Interviewer: Which surface of the target does this nanobody cover?

Designer: It covers an acidic helix face and the neighboring strand of a heavy-metal-associated domain-containing protein from Gemmatimonadota. No affinity measurements support what follows; the structures and binding outcomes are all predictions.

Interviewer: The target sequence is: MDTVTLHIEGMSCGHCVNAVNKALNGVEGAKVVSVQIGRAVVETAPDGPSVDRLVAAVDEAGYDATPTTA

The starting nanobody is: QVQLVESGGGVVQPGRSLRLSCAASGSVSSILIMGWYRQAPGKQRELVASILIESGSTNYADSVKGRFTISRDNSKNTMYLQMNSLKPEDTAVYYCYALAVEYDEYGIPEYYKYWGQGTQVTVSS

Backbone model:
Amino acid sequence: MDTVTLHIEGMSCGHCVNAVNKALNGVEGAKVVSVQIGRAVVETAPDGPSVDRLVAAVDEAGYDATPTTA
Amino acid sequence: QVQLVESGGGVVQPGRSLRLSCAASGSVSSILIMGWYRQAPGKQRELVASILIESGSTNYADSVKGRFTISRDNSKNTMYLQMNSLKPEDTAVYYCYALAVEYDEYGIPEYYKYWGQGTQVTVSS
């Protein structure tokens, strides 16, 4: 299992947290560990979704995600 | 360095159809998502439909499900939005959208958003 940490811009409230959580849980092969304002942590299978797929899911929800080195 | 050009907007009566087109050019191989957003007067811009380039998977706003269809012609790098059973509440400026990724010399991804100029859709008697 790999862990992906995303920095998320555009999140300003708890409603945003729910939207991001829903979007990331919709990605097959991803397990959301946590979502909080500005940050999400996701576990992925070695043959699961790419980081780009996770970024795309957050983008569809209306927020800007970038992977972090943390 | 992606350019998006919309076409197909206009004025139509309720219940009629329109088809929007968005032609993409430039660094088209870097595109992850293409989609359509709309913005009505006094409202925030909202997602209408999107398509993931890699898988062809689509997503729709609840307000348009069953009426609108997004599709793509890979050979022409052109995306379409077929809008059936149009309602006055669909009146808005429709924007073509793309999210792209490029990698620097170290393999670090950078994500870019691209927008078209917008095309007006007006549904009224």
């Amino acid at each position: 299992m790999d862990t992906v940490t995303l920095h998320i811009e555009g999140m300003s409230c708890g409603h945003c947290v729910n939207a991001v959580n829903k979007a990331l849980n919709g990605v097959e092969g991803a397990k959301v560990v946590s979502v909080q304002i500005g940050r999400a942590v996701v576990e992925t299978a070695p043959d699961g979704p790419s980081v780009d797929r996770l970024v795309a899911a957050v983008d569809e929800a209306g927020y800007d995600a970038t992977p972090t080195t943390a | 360095q992606v350019q998006l050009v919309e076409s197909g907007g206009g004025v139509v009566q309720p219940g009629r159809s329109l088809r929007l087109s968005c032609a993409a050019s430039g660094s088209v191989s870097s595109i992850l998502i293409m989609g359509w957003y709309r913005q009505a007067p006094g409202k925030q811009r909202e997602l209408v439909a999107s398509i993931l380039i890699e898988s062809g998977s689509t997503n729709y706003a609840d307000s348009v499900k069953g009426r609108f269809t997004i599709s793509r012609d890979n050979s022409k790098n052109t995306m379409y939005l077929q809008m059936n059973s149009l309602k006055p509440e669909d009146t808005a400026v429709y924007y073509c959208y793309a999210l792209a990724v490029e990698y620097d010399e170290y393999g670090i991804p950078e994500y870019y958003k691209y927008w078209g100029q917008g095309t007006q859709v007006t549904v009224s008697s």

Numbering runs sequentially along each chain, without an antibody scheme. How do the two meet?

Designer: On the target's helix, Asp52, Val55, Ala56, Asp59 and Glu60 face the binder's CDR loops, while CDR3 also reaches Asp64 and Pro67 on the strand. Mutations are always in the binder, and each variant is compared with the baseline, the best design so far.

Interviewer: What does V28I do in CDR1, where Val28 has no steady contact with the target?

Designer: It is predicted to be neutral, and the baseline stays. Ile28 makes no steady contact either, so its extra carbon probably has little to act on.

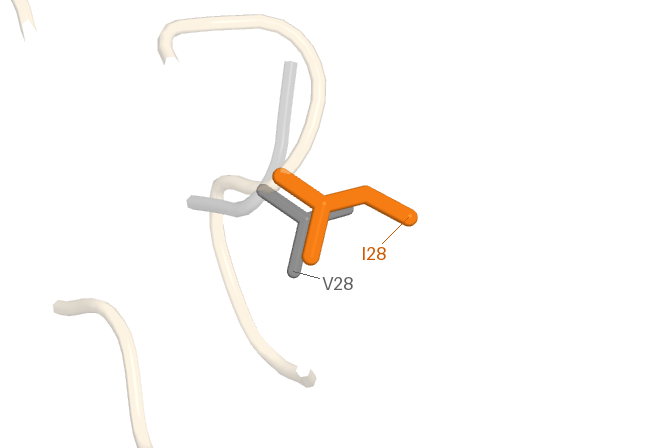
V28I, with no target residue near enough to draw; close-ups show old side chains in gray, new ones in orange and target residues in blue. Only one of the repeated predictions is pictured each time, with dashes for its possible hydrogen bonds; the text follows the consensus of the predictions, so the two can differ.

Interviewer: Take L32N with S50Q. The binder's Leu32 rests against target Asp52, and its Ser50 hydrogen-bonds to target Glu60.

Designer: The calculation strongly disfavors the pair and finds no reliable binding arrangement. Asparagine gives up a nonpolar surface, and glutamine may be too long for serine's hydrogen bond, but their effects cannot be separated.

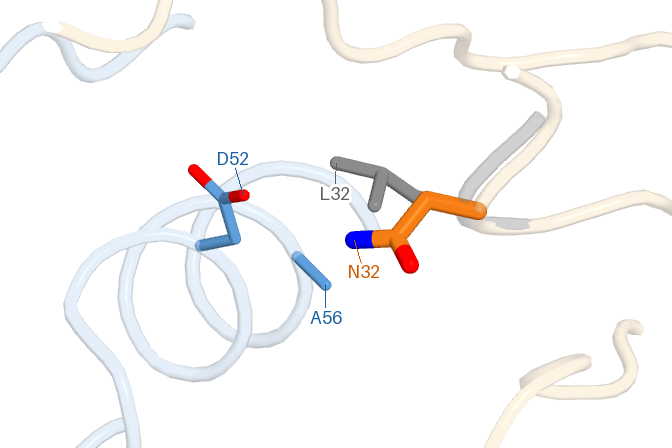
L32N laid onto the baseline pose, near target Asp52 and Ala56.

Interviewer: How about S50K, L52W, N59V and L99Y? Besides Ser50's bond, the binder's Leu52 grazes target Arg53, Ala56 and Glu60, its Asn59 brushes Glu60, and its Leu99 lies against target Asp59.

Designer: Predicted binding is much weaker, with no dependable placement. Lysine might seem to suit an acidic helix, but three of these mutations add bulk, which could crowd the interface.

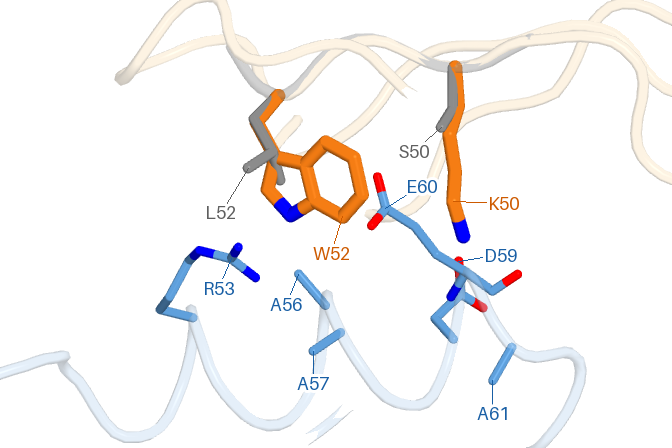
L52W and S50K laid onto the baseline pose, with target Arg53, Ala56, Asp59 and Glu60 among the residues drawn.

Interviewer: V28I returns alongside I33R. Val28 is out of steady contact, while the binder's Ile33 touches target Ala56, Asp59 and Glu60.

Designer: This is a predicted gain, and both mutations enter the baseline. Arg33 lies along Asp59 and Glu60 and forms a salt bridge with Asp59. Elsewhere in the binder, Ser50 settles against Glu60, Asn59 hydrogen-bonds to it, and Leu99 reaches Ala56. Since V28I alone is neutral, arginine is the likely cause: it supplies a positive charge beside two carboxylates while keeping a long stem for packing.

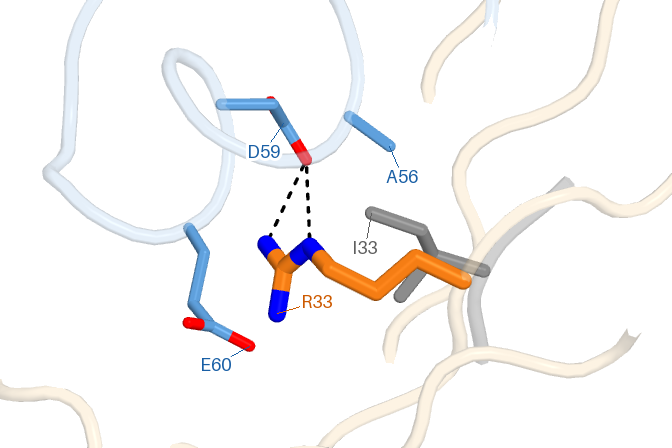
I33R beside target Ala56, Asp59 and Glu60.

Interviewer: Consider L32V, N59Q, Y103R and Y111S. The binder's Leu32 touches target Asp52, and its Asn59 bonds to Glu60. Both tyrosines hydrogen-bond to Asp52, with Tyr111 also covering Val55.

Designer: The set brings a large predicted loss, and the binder's position becomes uncertain. Three of the residues meeting Asp52 change at once, which plausibly dismantles that end of the interface.

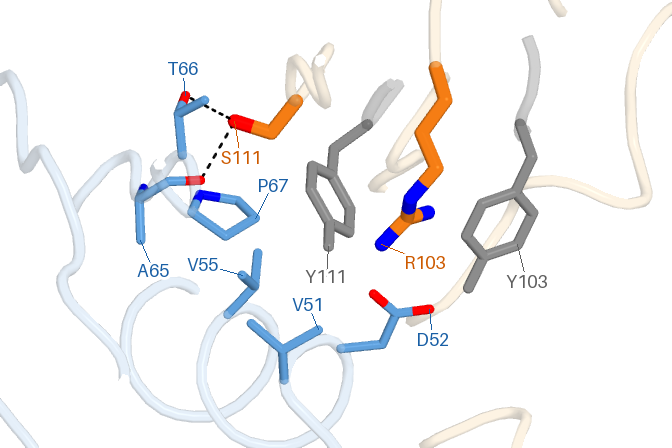
Y111S and Y103R near target Asp52, Val55, Thr66 and Pro67.

Interviewer: What about R33K alone? Arg33 holds the salt bridge to target Asp59 and touches Glu60.

Designer: It is predicted to be strongly deleterious. No convincing complex emerges, although the charge is preserved. Arginine's flat guanidinium group offers more hydrogen bonds and a broader surface than lysine's amine. Uncharged isoleucine also supports a complex here, so packing probably matters alongside charge.

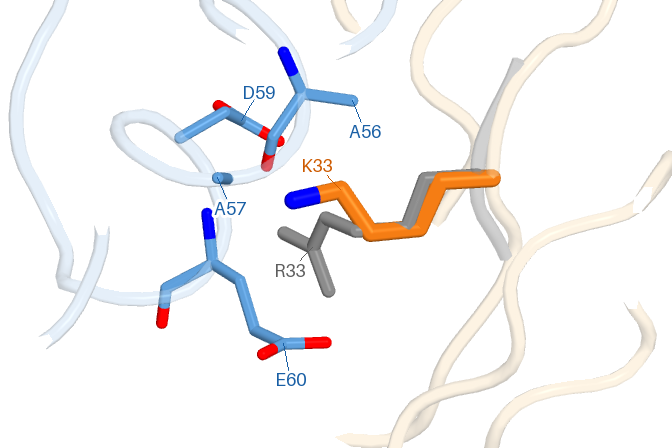
R33K laid onto the baseline pose, near target Ala56, Ala57, Asp59 and Glu60.

Interviewer: Now R33P, Y97V, Y103N and Y111L. The binder's Arg33 and Tyr97 bond to target Asp59, and Tyr103 and Tyr111 to Asp52.

Designer: Predicted binding is far weaker, without a trustworthy pose. Proline, valine and leucine have no side-chain hydrogen-bond donors, and asparagine is much shorter than tyrosine, so both aspartates probably lose partners.

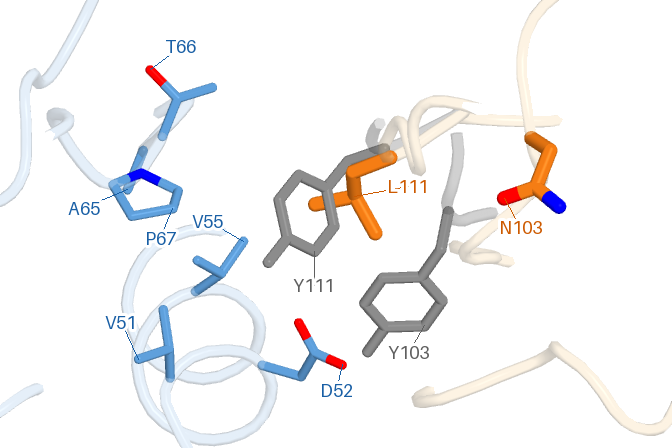
Y111L and Y103N laid onto the baseline pose, near target Asp52, Val55 and Pro67.

Interviewer: E102Y changes a CDR3 glutamate that has no steady target contact. How does it fare?

Designer: The calculation favors it, and it joins the baseline. Tyr102 has no steady contact either, so direct interactions do not explain the result. Removing a negative charge may ease repulsion from the acidic target, or tyrosine may support the loop's shape.

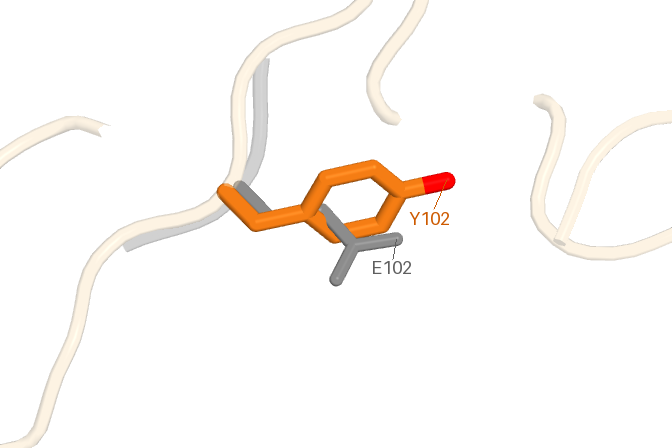
E102Y, with no target residue close enough to draw.

Interviewer: And I108T? Ile108 is also in CDR3 and also lacks a steady contact.

Designer: That gives a large predicted loss. Thr108 makes no steady contact, yet the binder shifts on the target. The contacts leave this unexplained; perhaps the larger, nonpolar isoleucine helps organize the loop.

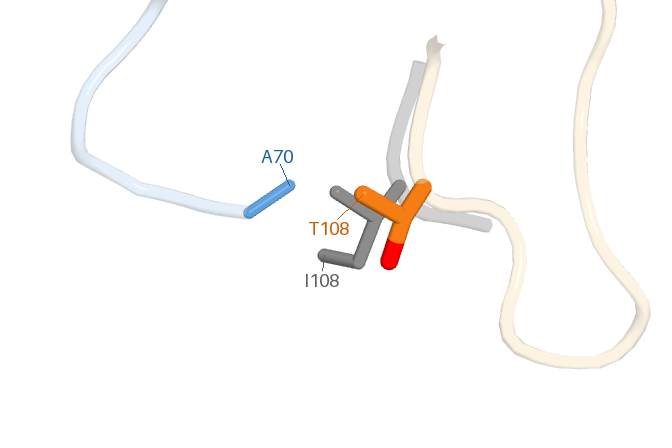
I108T with target Ala70.

Interviewer: Another variant combines L52V, E54D, E105I and E110Y. The binder's Leu52 now leans on target Arg53, while the three glutamates make no steady contact.

Designer: The combination is predicted to be beneficial, and all four are carried forward. Val52 keeps the Arg53 contact, and the others gain none. Two more negative charges leave CDR3, which fits the repulsion idea, but no single mutation can take the credit.

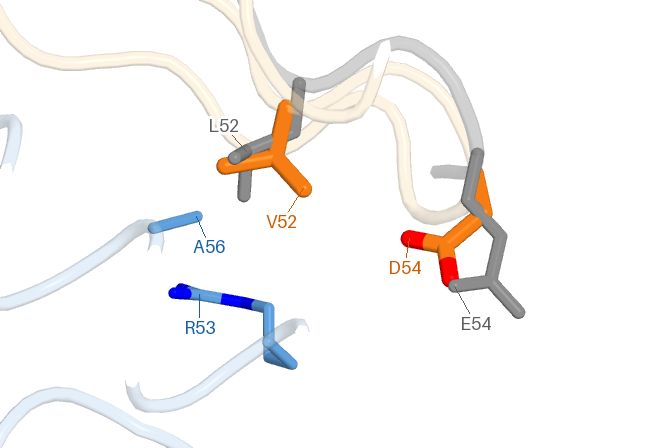
L52V and E54D near target Arg53 and Ala56.

Interviewer: What happens with R33K plus V101F? Arg33 bridges to target Asp59, and the binder's Val101 sits against target Asp52.

Designer: The pair is heavily disfavored by the calculation, and the docking is unresolved. R33K alone produces a similar loss on an earlier baseline, so this says little about phenylalanine.

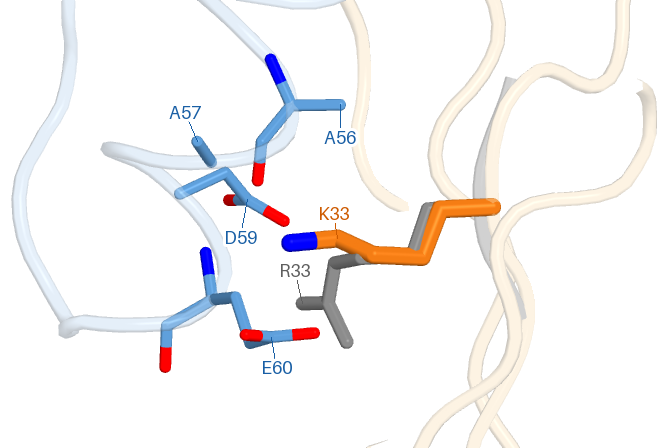
R33K laid onto the baseline pose, beside target Ala56, Ala57, Asp59 and Glu60.

Interviewer: Take S50N and Y111L. Ser50 bonds to target Glu60. Tyr111 bonds to target Asp52 and, in this baseline, spans Val55, Thr66 and Pro67.

Designer: Predicted binding falls sharply, and no clear pose remains. Leucine lacks both the hydroxyl and the broad ring that links helix to strand, while asparagine enlarges position 50. Either could be responsible.

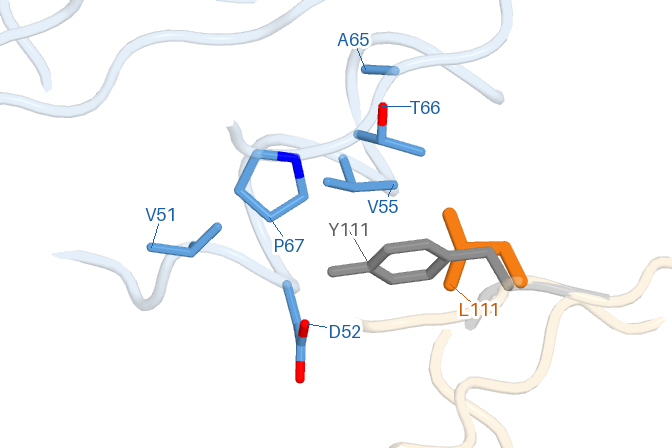
Y111L laid onto the baseline pose, near target Asp52, Val55, Thr66 and Pro67.

Interviewer: S50H changes only that serine, which both touches and hydrogen-bonds to target Glu60.

Designer: By itself it is predicted to be severely deleterious, leaving the binder without a reliable placement. Histidine can donate a hydrogen bond, so size or geometry is the likelier problem. That would also fit the variants carrying glutamine, lysine and asparagine here.

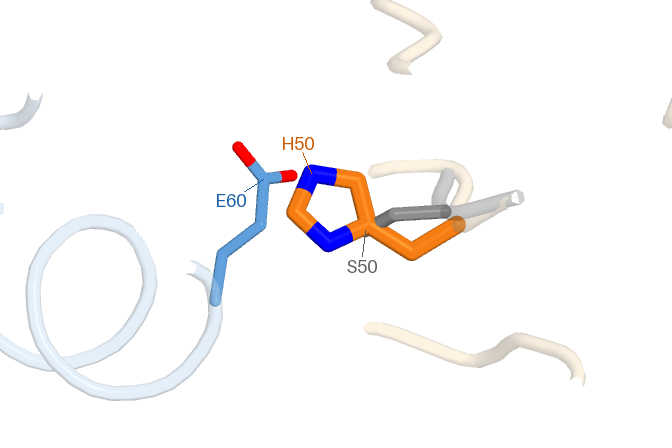
S50H laid onto the baseline pose, beside target Glu60.

Interviewer: How do L32V and R33H fare together? Leu32 contacts target Asp52, and Arg33 contacts Asp59 and Glu60.

Designer: They amount to a large predicted loss, with the complex poorly defined. Histidine is shorter than arginine and mostly uncharged at neutral pH, so the salt bridge probably goes. Valine's shorter reach may contribute.

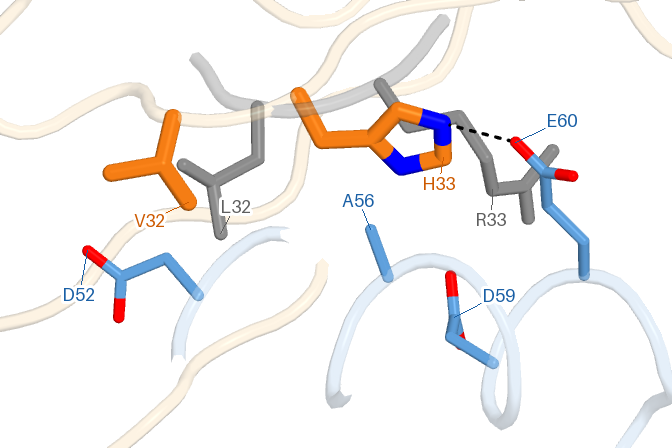
R33H and L32V near target Asp52, Ala56, Asp59 and Glu60.

Interviewer: Consider S50D, S55R, V101L and Y103T. In the binder, Ser50 bonds to target Glu60, Ser55 skims target Arg53, and Val101 and Tyr103 meet target Asp52.

Designer: The calculation strongly disfavors this variant and cannot place it with confidence. Aspartate would face a glutamate, and arginine would approach another arginine, so like charges may repel at both spots. Threonine is also probably too short for the tyrosine's bond.

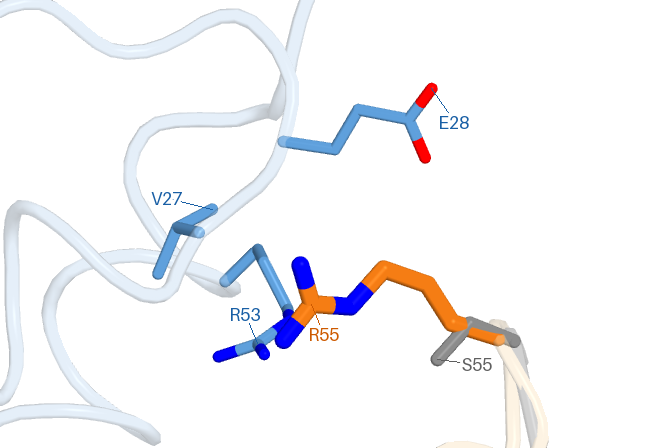
S55R laid onto the baseline pose, near target Val27, Glu28 and Arg53.

Interviewer: What of N59R, Y97E, L99V and Y103N? The binder's Asn59, Tyr97 and Tyr103 bond to target Glu60, Asp59 and Asp52 respectively, and Leu99 touches Ala56 and Asp59.

Designer: Predicted binding is much weaker, and no credible arrangement appears. Glu97 would put a negative charge beside target Asp59, one plausible cause among changes that disturb contacts all along the helix.

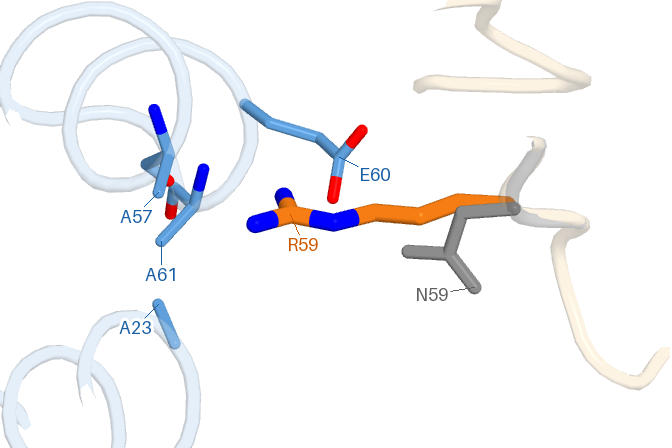
N59R laid onto the baseline pose, near target Ala23, Ala57, Glu60 and Ala61.

Interviewer: Then V101N with Y111F. Val101 rests against target Asp52, and Tyr111 bonds to it while covering Val55, Thr66 and Pro67.

Designer: The predicted loss is large, and the pose is again uncertain. Phenylalanine keeps the ring but drops the hydroxyl, suggesting that the hydrogen bond matters. However, making position 101 polar could equally be the cause.

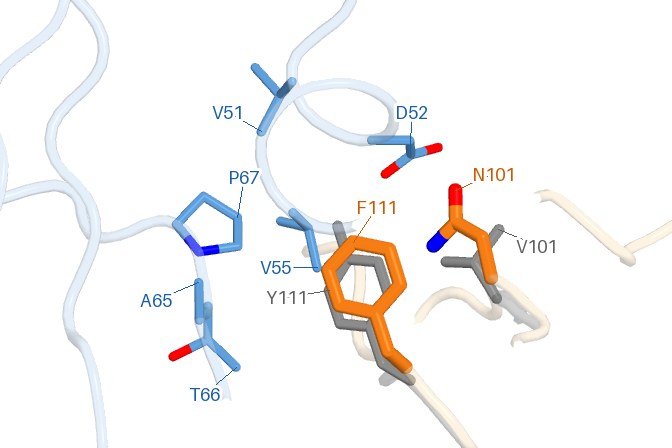
Y111F and V101N laid onto the baseline pose, near target Asp52, Val55, Thr66 and Pro67.

Interviewer: V52L and I53S both lie in CDR2. The binder's Val52 touches target Arg53, and its Ile53 has no steady contact.

Designer: Together they are predicted to be neutral, so the baseline stands. Leu52 touches Arg53 too, and Ser53 stays out of steady contact. Either aliphatic residue seems adequate at position 52, which suggests L52V contributes little to the earlier gain.

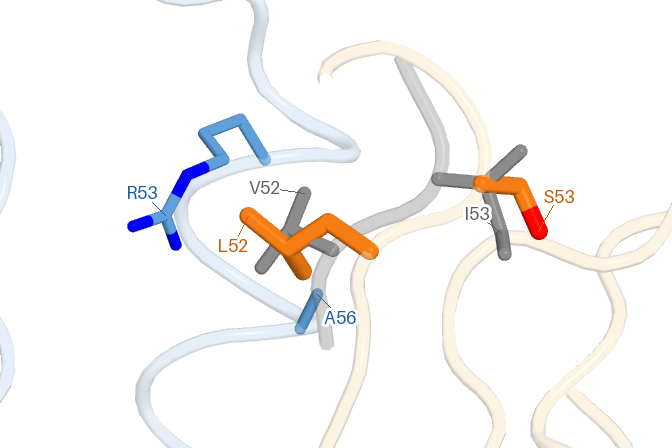
V52L and I53S near target Arg53 and Ala56.

Interviewer: What about Y97R? Tyr97 lies against target Asp59 and hydrogen-bonds to it.

Designer: Predicted binding is weaker, and the mutation is not kept. Arg97 does form a salt bridge with Asp59, and Arg33 gains contact with Ala56. But the binder's Ser50 loses its packing against Glu60, and its Asn59 loses the hydrogen bond there. The new bridge seems to come at the expense of the neighboring network.

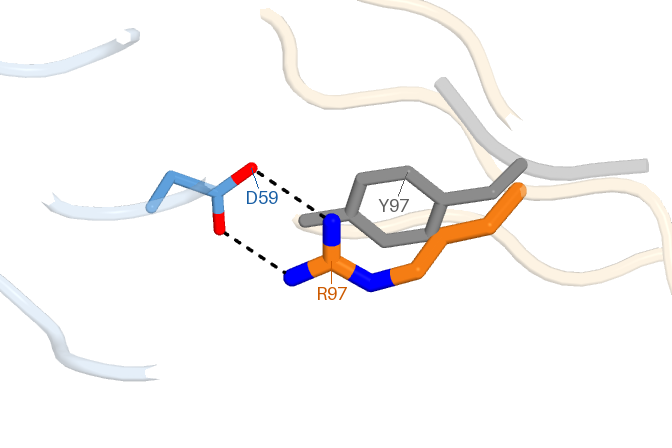
Y97R beside target Asp59.

Interviewer: Which design is best overall?

Designer: The one carrying V28I, I33R, L52V, E54D, E102Y, E105I and E110Y. Its predicted binding is much stronger than the starting nanobody's, and its interface is modelled with confidence.

Its sequence is: QVQLVESGGGVVQPGRSLRLSCAASGSISSILRMGWYRQAPGKQRELVASIVIDSGSTNYADSVKGRFTISRDNSKNTMYLQMNSLKPEDTAVYYCYALAVYYDIYGIPYYYKYWGQGTQVTVSS

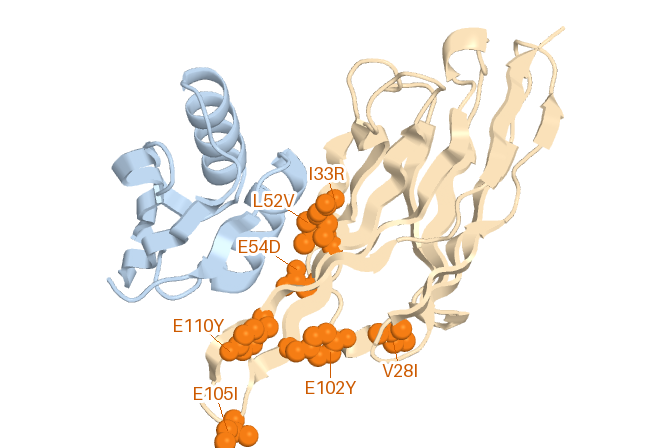
The final complex, with the target in pale blue, the binder in pale orange and side chains that differ from the start as orange spheres.

Interviewer: So what does this target want from a binder?

Designer: The predictions favor well-fitted partners for its carboxylates. Target Asp59 is best served by the binder's Arg33 and Tyr97, with Leu99 alongside. Target Glu60 takes hydrogen bonds from a small Ser50 and from Asn59. Target Asp52 receives the hydroxyls of Tyr103 and Tyr111, flanked by nonpolar Leu32 and Val101. Along the strand, the binder's Tyr111 and Pro109 cover Pro67, and Lys113 pairs with Asp64. Valine or leucine at binder position 52 suits target Arg53. Many of these positions change only in groups or not at all, so their individual importance is less certain.

Away from the contacts, the predictions favor keeping Ile108 and having fewer glutamates in CDR3. They argue against enlarging Ser50, replacing Arg33 with lysine or stripping out the contacting tyrosines. Positive charge is favored only where it fits: even on this acidic surface, an added salt bridge can accompany weaker predicted binding.